Mutating a minibinder against a DUF1376 domain-containing protein

The target is a DUF1376 domain-containing protein from a Betaproteobacteria bacterium.

Target sequence: MSDAGYNFRSFTIPPHMLVALRRYVNERQRPGSFLQAVICNDLLLACGLADDDNLRNLPAFTGWLYNEAPSACWKSRENMEAWILEGDEQRAALAELHDQAAEARRQLERARCRT

Starting binder sequence: MEELRRRYREVLREWKAAARRGSPTAEGILASLANIYARLNGLPPAGNDMTDEEMAAFRRFVEAQ

Predicted starting complex, target first:
């Protein structure tokens, strides 16, 4: 994977913050408080939580969301919470399928051993 | 290095003032201070990527200064 950040106009998302954004979008994991504020469209909170580098580069974060993120996952806290909840539900459903497949395999193995 | 230590002291004063006021900007200033501290110790920045536990530990460290 490239270790480069994301450039938008004259602004940049540093690599460690871009990794956090991609975890949120791709894995639906809850990000830290600064990224939550950005994702939820809370300007005043984002500016208060941002370190100086992220504050100077705030437009790159909004540029990334606009250009690179699915529209369903940002713009409001409701969208963010739904995105994460669906991720939690998908993980739970996958775990259940895994458990069912493992049990089915064990039952098939037991049936073979009886014959 | 001397300039970075001066910047650390500057940002520390800003953090203390913001914290005394109960300003919502205090958290961002603390994250910036953590980045300067990391640079002084040859570490990569992680201010806005610190866990709540890490940030609380750093806050306690800074409060002792």
């Amino acid at each position: 994977m490239s270790d480069a950040g994301y450039n938008f106009r004259s602004f940049t998302i540093p690599p460690h913050m871009l990794v956090a954004l991609r975890r949120y979008v791709n894995e639906r994991q809850r990000p830290g408080s600064f990224l939550q504020a950005v994702i939820c469209n809370d300007l005043l909170l984002a500016c208060g939580l941002a370190d100086d580098d992220n504050l100077r580069n705030l437009p790159a974060f909004t540029g990334w969301l606009y250009n690179e993120a699915p529209s369903a996952c940002w713009k409001s806290r409701e969208n963010m919470e739904a995105w994460i909840l669906e991720g939690d539900e998908q993980r739970a459903a996958l775990a259940e399928l895994h458990d069912q497949a493992a049990e089915a395999r064990r039952q098939l193995e037991r049936a073979r051993c009886r014959t | 290095m001397e300039e970075l230590r001066r910047r650390y002291r500057e940002v520390l004063r800003e953090w203390k003032a913001a914290a005394r006021r109960g300003s919502p900007t205090a958290e961002g200033i603390l994250a910036s201070l953590a980045n300067i501290y990391a640079r002084l110790n040859g570490l990569p920045p992680a201010g806005n990527d610190m866990t709540d536990e890490e940030m609380a530990a750093f806050r306690r460290f800074v409060e002792a200064q």

Nothing was measured in a lab: every structure was computed, and each effect was judged from the predicted interface.

The first trial changed binder glutamate 27 to glutamine and glycine 28 to proline, both in helix 2. Glu27 had rested against target Leu49, and Gly28 had made a backbone-to-backbone hydrogen bond with target Gly48. The predicted loss was large, and the binder could no longer be placed reliably. Proline has no backbone NH and may have disrupted that close approach, though the mutations were not separated.

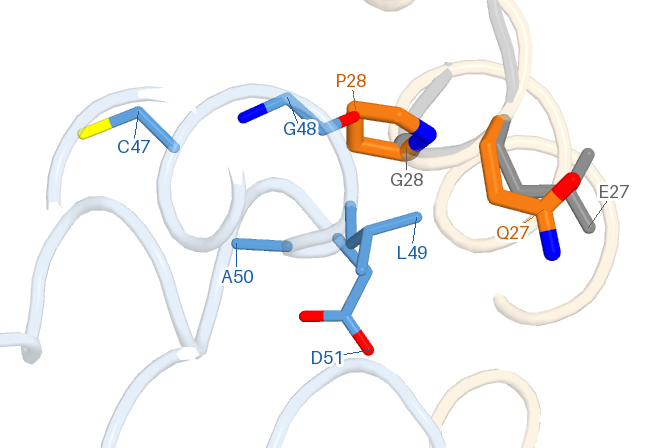
Glycine 28 to proline and glutamate 27 to glutamine, overlaid on the parent pose by target Cys47 to Asp51, with old side chains gray, new ones orange and target residues blue. Here and below, any dashes link polar atoms that lie close in one sampled model; the discussion ignores those that don't recur across predictions.

The second trial changed binder serine 32 to asparagine. This helix 2 serine had touched target Asp51 and hydrogen-bonded to both the backbone and side chain of target Asp52. The modelled interaction got stronger, and the variant became the parent sequence. Asn32 kept those contacts and also packed against Asp52, while binder Arg7 lost its salt bridge to that residue. The longer amide probably fitted the acidic pair more snugly.

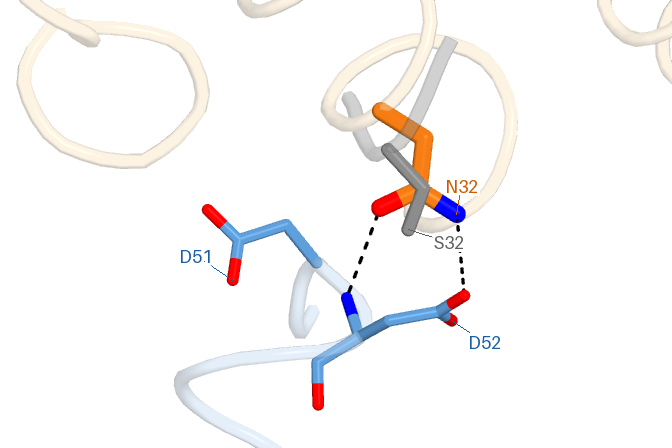
Serine 32 to asparagine, beside target Asp51 and Asp52.

Next came three binder mutations: threonine 25 to leucine, asparagine 32 to aspartate and proline 45 to lysine. Thr25, at the start of helix 2, had grazed target Gly48, Asn32 had held target Asp51 and Asp52, and the loop residue Pro45 had leaned on target His16. The variant scored far below the parent sequence, with no dependable pose. A negative charge beside two aspartates is a plausible cause, but the other mutations may have contributed.

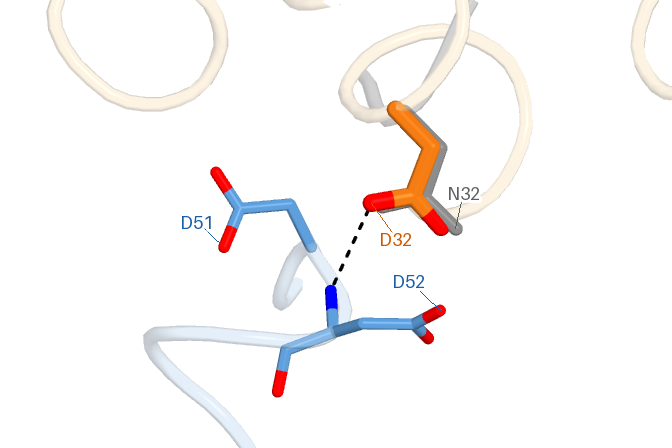
Asparagine 32 to aspartate, beside target Asp51 and Asp52.

The fourth trial combined binder glycine 28 to alanine with proline 45 to leucine, replacing the residues that met target Gly48 and His16, respectively. The predicted effect was strongly negative, and the docking became uncertain. Even a methyl group may be too much where two backbones meet, although losing the loop proline could also have mattered.

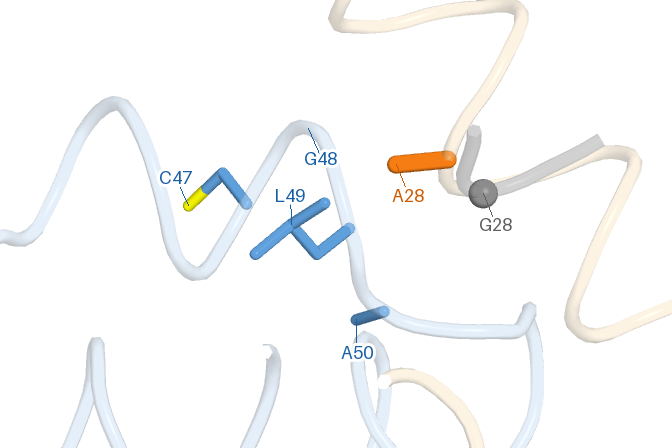
Glycine 28 to alanine, overlaid on the parent pose by target Cys47 to Ala50.

The fifth trial changed asparagine 48 to serine and aspartate 49 to glutamine in the binder loop before helix 3. Asn48 had nestled among target Met17, Phe34, Ala50 and Asp51, hydrogen-bonding to Asn54 and the backbones of Leu49 and Asp51. Binder Asp49 had formed a salt bridge with target Arg23. The modelled interaction got much weaker, leaving no trustworthy pose. Altering a polar network and removing its neighbouring charge together may have left the loop unanchored.

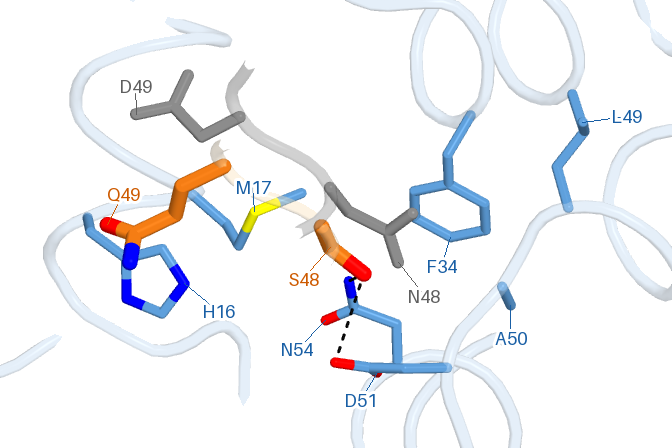
Asparagine 48 to serine and aspartate 49 to glutamine, with target His16, Met17, Phe34, Leu49 to Asp51 and Asn54.

The sixth trial changed only binder asparagine 48 to phenylalanine, in that same site between target Met17 and Asp51. It brought a large predicted loss and no settled binding mode. The ring was probably too bulky, and it could not replace the amide's hydrogen bonds.

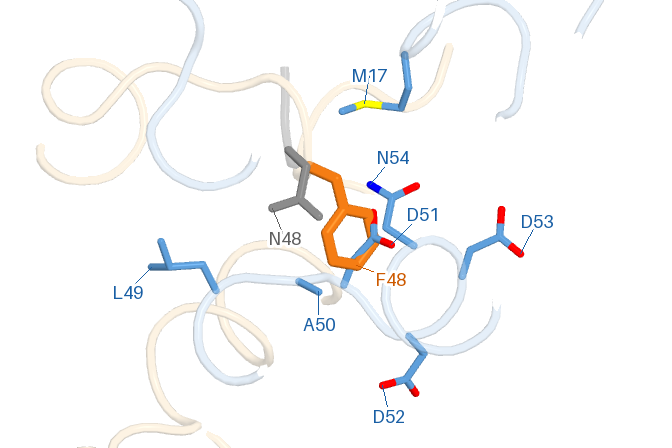
Asparagine 48 to phenylalanine, overlaid on the parent pose by target Met17, Leu49 to Asp53 and Asn54.

The seventh trial paired binder proline 24 to alanine with asparagine 48 to arginine. Pro24, just before helix 2, had only brushed target Gly48, while Asn48 had bonded to target Leu49, Asp51 and Asn54. This scored far below the parent sequence, and its placement was unreliable. Arginine can complement an aspartate, but it may have been too long here; the alanine's share is unknown.

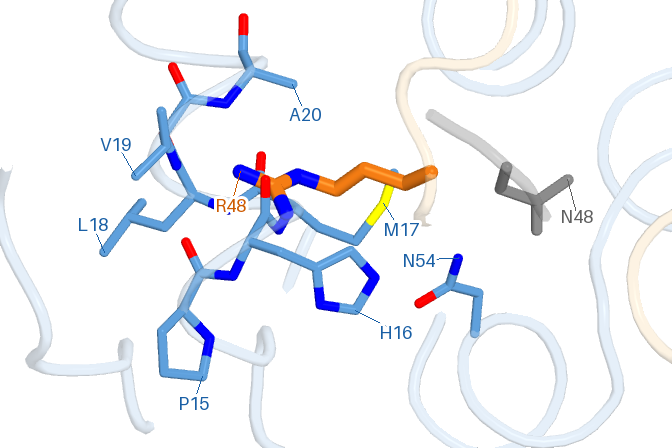
Asparagine 48 to arginine, overlaid on the parent pose by target Pro15 to Ala20 and Asn54.

In the eighth trial, binder threonine 25 to isoleucine accompanied asparagine 48 to glutamate, altering the light touch on target Gly48 and the network around target Asp51. The predicted effect was heavily negative, with no credible complex. Glutamate may have been repelled by Asp51, and its side chain cannot donate hydrogen bonds, but it was not tested alone.

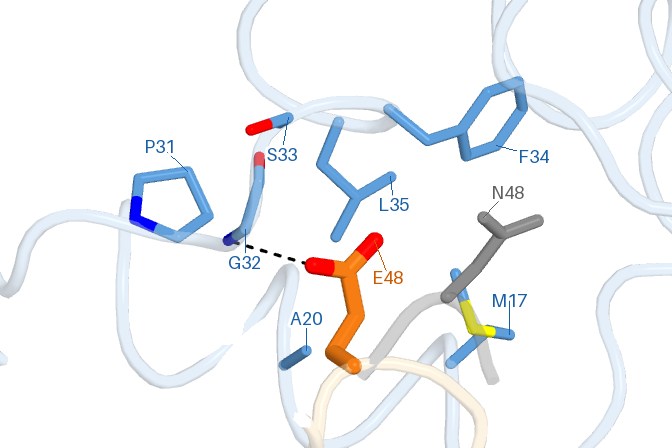
Asparagine 48 to glutamate, with target Met17, Ala20 and Pro31 to Leu35.

The ninth trial changed binder asparagine 48 to valine, putting a small hydrocarbon where the amide had bonded to target Leu49, Asp51 and Asn54. The modelled interaction became far weaker. The pose shifted: Val48 lay against target His16 and bonded to Asn54 through its own backbone, while binder Asp49 gained contacts with target Met17 and Gly32. These apparently could not make up for the lost packing and side-chain hydrogen bonds.

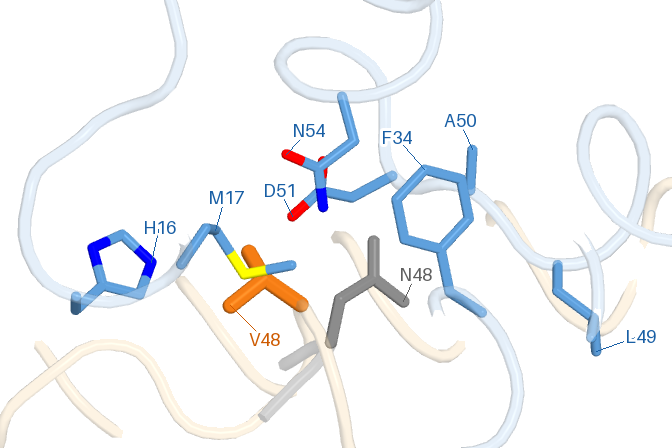
Asparagine 48 to valine, with target His16, Met17, Phe34, Leu49 to Asp51 and Asn54.

The tenth trial changed binder asparagine 32 to threonine and asparagine 35 to leucine. These helix 2 residues had hydrogen-bonded to target Asp52 and Asp51, respectively. A large predicted loss followed, and no pose was convincing. Leucine offers a carboxylate no partner, and branched threonine may sit poorly in the helix, so either could have been responsible.

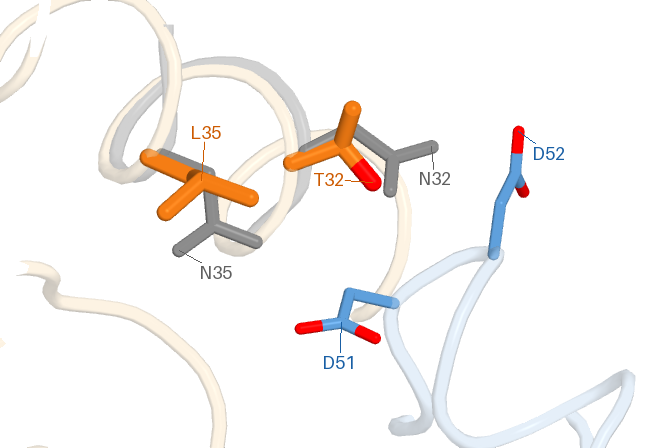
Asparagine 32 to threonine and asparagine 35 to leucine, overlaid on the parent pose by target Asp51 and Asp52.

The eleventh trial made the binder mutations tryptophan 15 to tyrosine, threonine 25 to tyrosine and glutamate 27 to glycine. Trp15, in helix 1, had no consistent target contact, Thr25 had skimmed target Gly48, and Glu27 had packed against target Leu49. The variant scored above the parent sequence and replaced it. Tyr25 now lay across target Cys47 and Gly48, Gly27 scarcely reached Gly48 and Leu49, and Tyr15 remained off the interface. A flat ring suits the backbone exposed at a glycine, which may explain the gain, though no mutation was isolated.

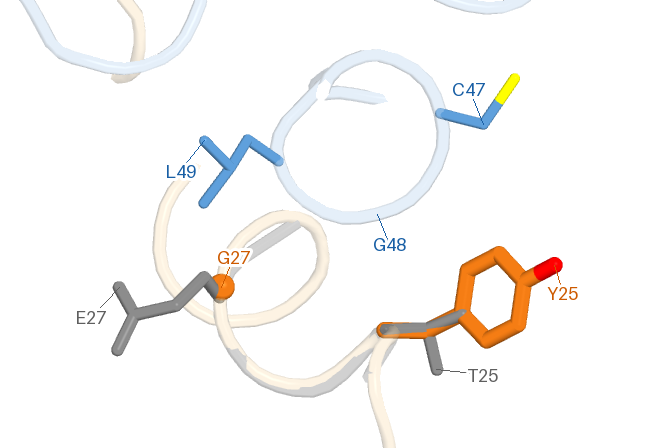
Threonine 25 to tyrosine and glutamate 27 to glycine, with target Cys47, Gly48 and Leu49.

The twelfth trial changed binder tyrosine 25 to leucine and alanine 31 to leucine. The tyrosine had covered target Cys47 and Gly48, and Ala31, in helix 2, had sat against target Asp51. The predicted effect was sharply negative, and the binder's position became doubtful. Loss of the ring, crowding of the aspartate, or both could account for it.

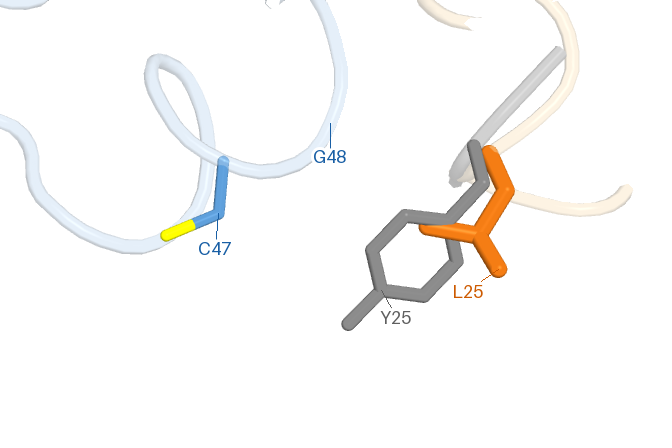
Tyrosine 25 to leucine, overlaid on the parent pose by target Cys47 and Gly48.

Binder glycine 27 to serine and asparagine 35 to alanine came next. Gly27 had been at the fringe of target Gly48 and Leu49, while Asn35 had hydrogen-bonded to target Asp51. The modelled interaction weakened greatly, with no reliable arrangement. Since position 27 had already accommodated a larger residue, the missing Asn35 bond seems the likelier cause.

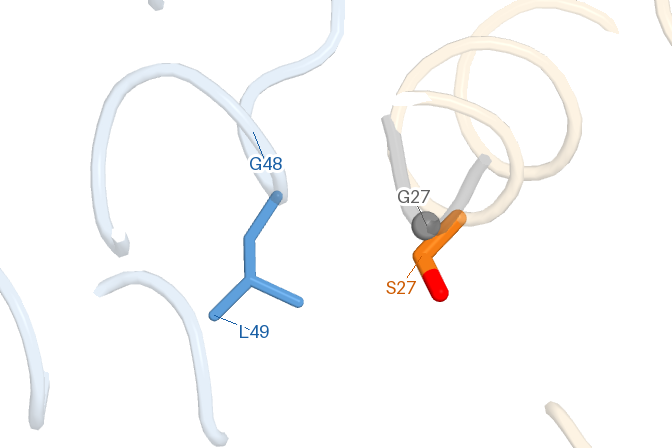
Glycine 27 to serine, beside target Gly48 and Leu49.

The fourteenth trial changed binder tyrosine 25 to glutamine and alanine 31 to lysine, again replacing the ring on target Cys47 and Gly48 and the methyl on target Asp51. It scored far below the parent sequence and lacked a well-defined pose. Lysine's favourable charge may be of little use in so tight a spot, although the tyrosine was lost too.

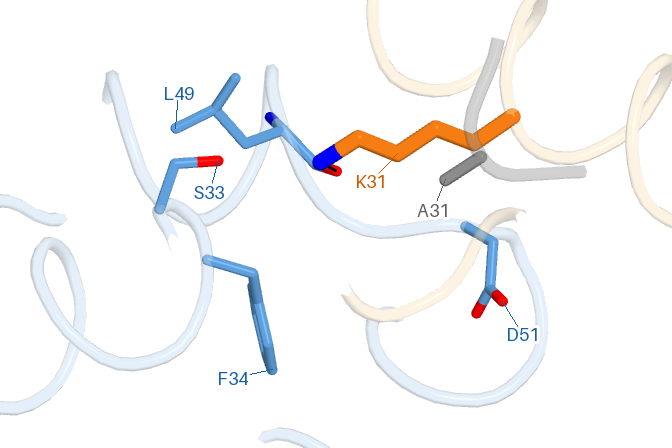
Alanine 31 to lysine, with target Ser33, Phe34, Leu49 and Asp51.

The fifteenth trial changed just binder glycine 27 to histidine, where the glycine had hardly reached target Gly48 and Leu49. The result was a predicted loss. His27 did pack against Leu49, so the contacts do not explain the drop.

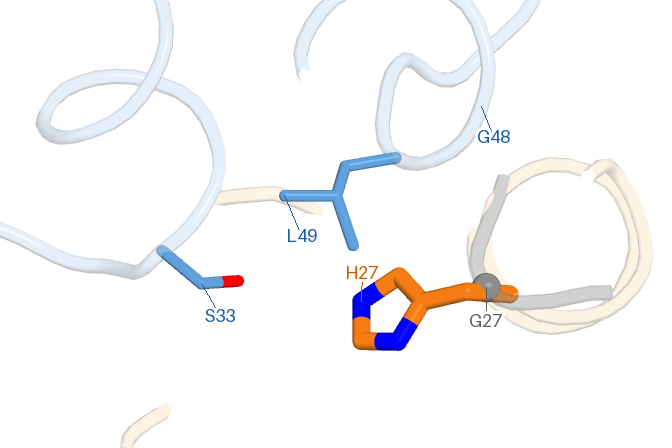
Glycine 27 to histidine, with target Ser33, Gly48 and Leu49.

The sixteenth trial combined binder glycine 27 to histidine, asparagine 48 to serine and aspartate 52 to histidine. Gly27 had bordered target Leu49, Asn48 had filled the site between target Met17 and Asp51, and binder Asp52, in helix 3, had grazed target Ser33 and Gln36. The predicted loss was large, and the complex could not be modelled with confidence. His27, already unfavourable alone, probably contributed.

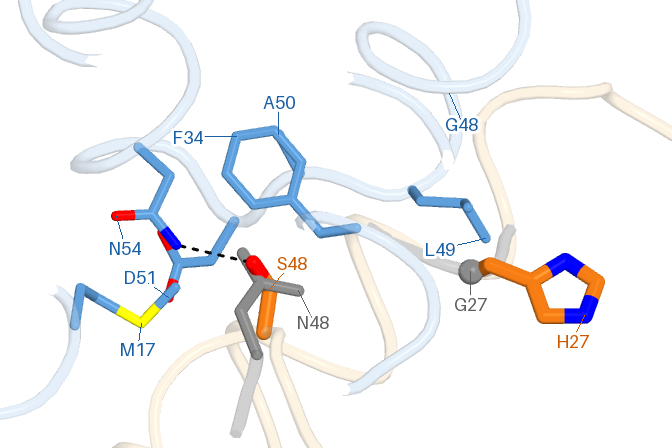
Asparagine 48 to serine and glycine 27 to histidine, with target Met17, Phe34, Gly48 to Asp51 and Asn54.

The seventeenth trial made only the binder mutations asparagine 48 to serine and aspartate 52 to histidine, at the positions facing target Asp51 and Ser33. The modelled interaction got stronger, making this the parent sequence. Ser48 hydrogen-bonded to target His16 and Asp51 and, through its backbone, to Asn54, while the His52 backbone bonded to target Ser33. Binder Asp49 traded its salt bridge with target Arg23 for contacts with Met17 and Gly32, and binder Pro45 left His16.

Valine had caused a similar Asp49 rearrangement, so serine's hydrogen bonds or His52 probably made the difference. The comparison also tied the previous trial's loss to His27, and suggested that Ser48 had fared badly in the fifth trial because it lacked Asp49, His52 or both.

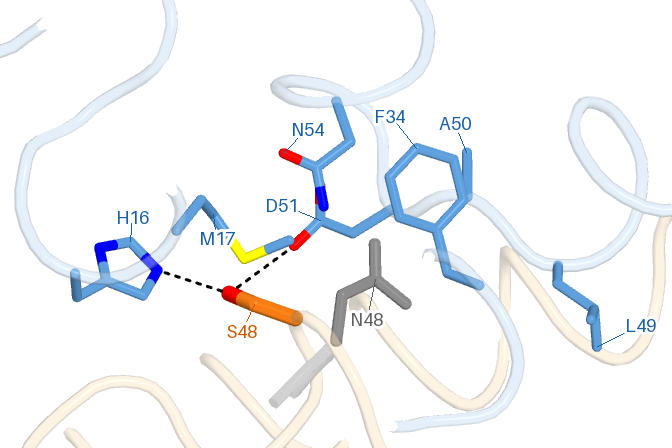
Asparagine 48 to serine, with target His16, Met17, Phe34, Leu49 to Asp51 and Asn54.

The eighteenth trial changed binder proline 24 to leucine and glycine 27 to proline. Both old residues had only skimmed target Gly48, with Gly27 also near Leu49. The predicted effect was positive, and both mutations were kept. Leu24 reached target Leu44, and Pro27 packed against target Leu49. Added hydrophobic contact likely helped, and proline is often tolerated in a helix's first turn, but the individual contributions are unknown.

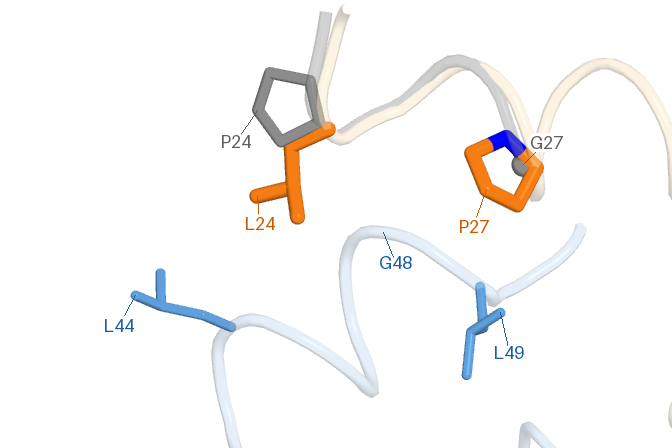
Glycine 27 to proline and proline 24 to leucine, with target Leu44, Gly48 and Leu49.

That variant was the best overall, scoring far above the starting design with a confidently predicted interface.

Final binder sequence: MEELRRRYREVLREYKAAARRGSLYAPGILANLANIYARLNGLPPAGSDMTHEEMAAFRRFVEAQ

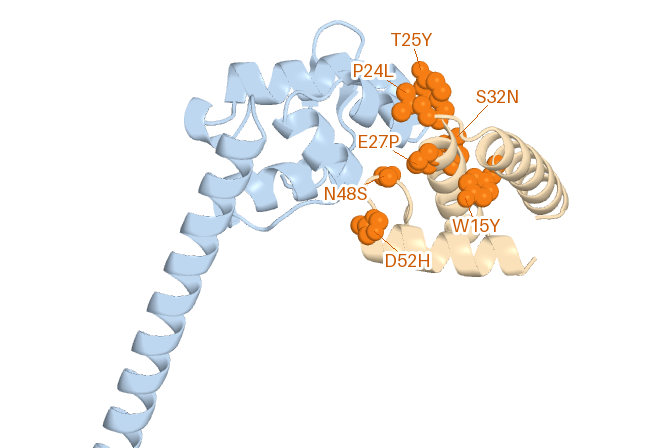
The whole final complex, with the target pale blue, the binder pale orange and side chains that differ from the start as orange spheres.

Against target Leu44 and Cys47 to Leu49, the predictions favor a nonpolar surface with close backbone contact: binder Leu24, an aromatic Tyr25, a compact Pro27 and Gly28, with Met55 from helix 3 also on Leu49. Against target Asp51 and Asp52, they favor a small Ala31 and neutral hydrogen-bonding amides at binder positions 32 and 35. In the binder loop, they favor a small polar residue at 48, either asparagine or serine, the latter so far only alongside Asp49 and His52. In the final model, binder Asp49 hydrogen-bonded to the backbones of target Gly32, Phe34 and Leu35, and binder Met50 used its backbone to hold target Ser33.

The clearest things to avoid, by these predictions, are histidine at binder position 27 and phenylalanine or valine at 48. Evidence from combined mutations also argues against larger residues at 28 or 31, aspartate at 32, charged residues at 48, and giving up Tyr25, Asn35 or Asp49.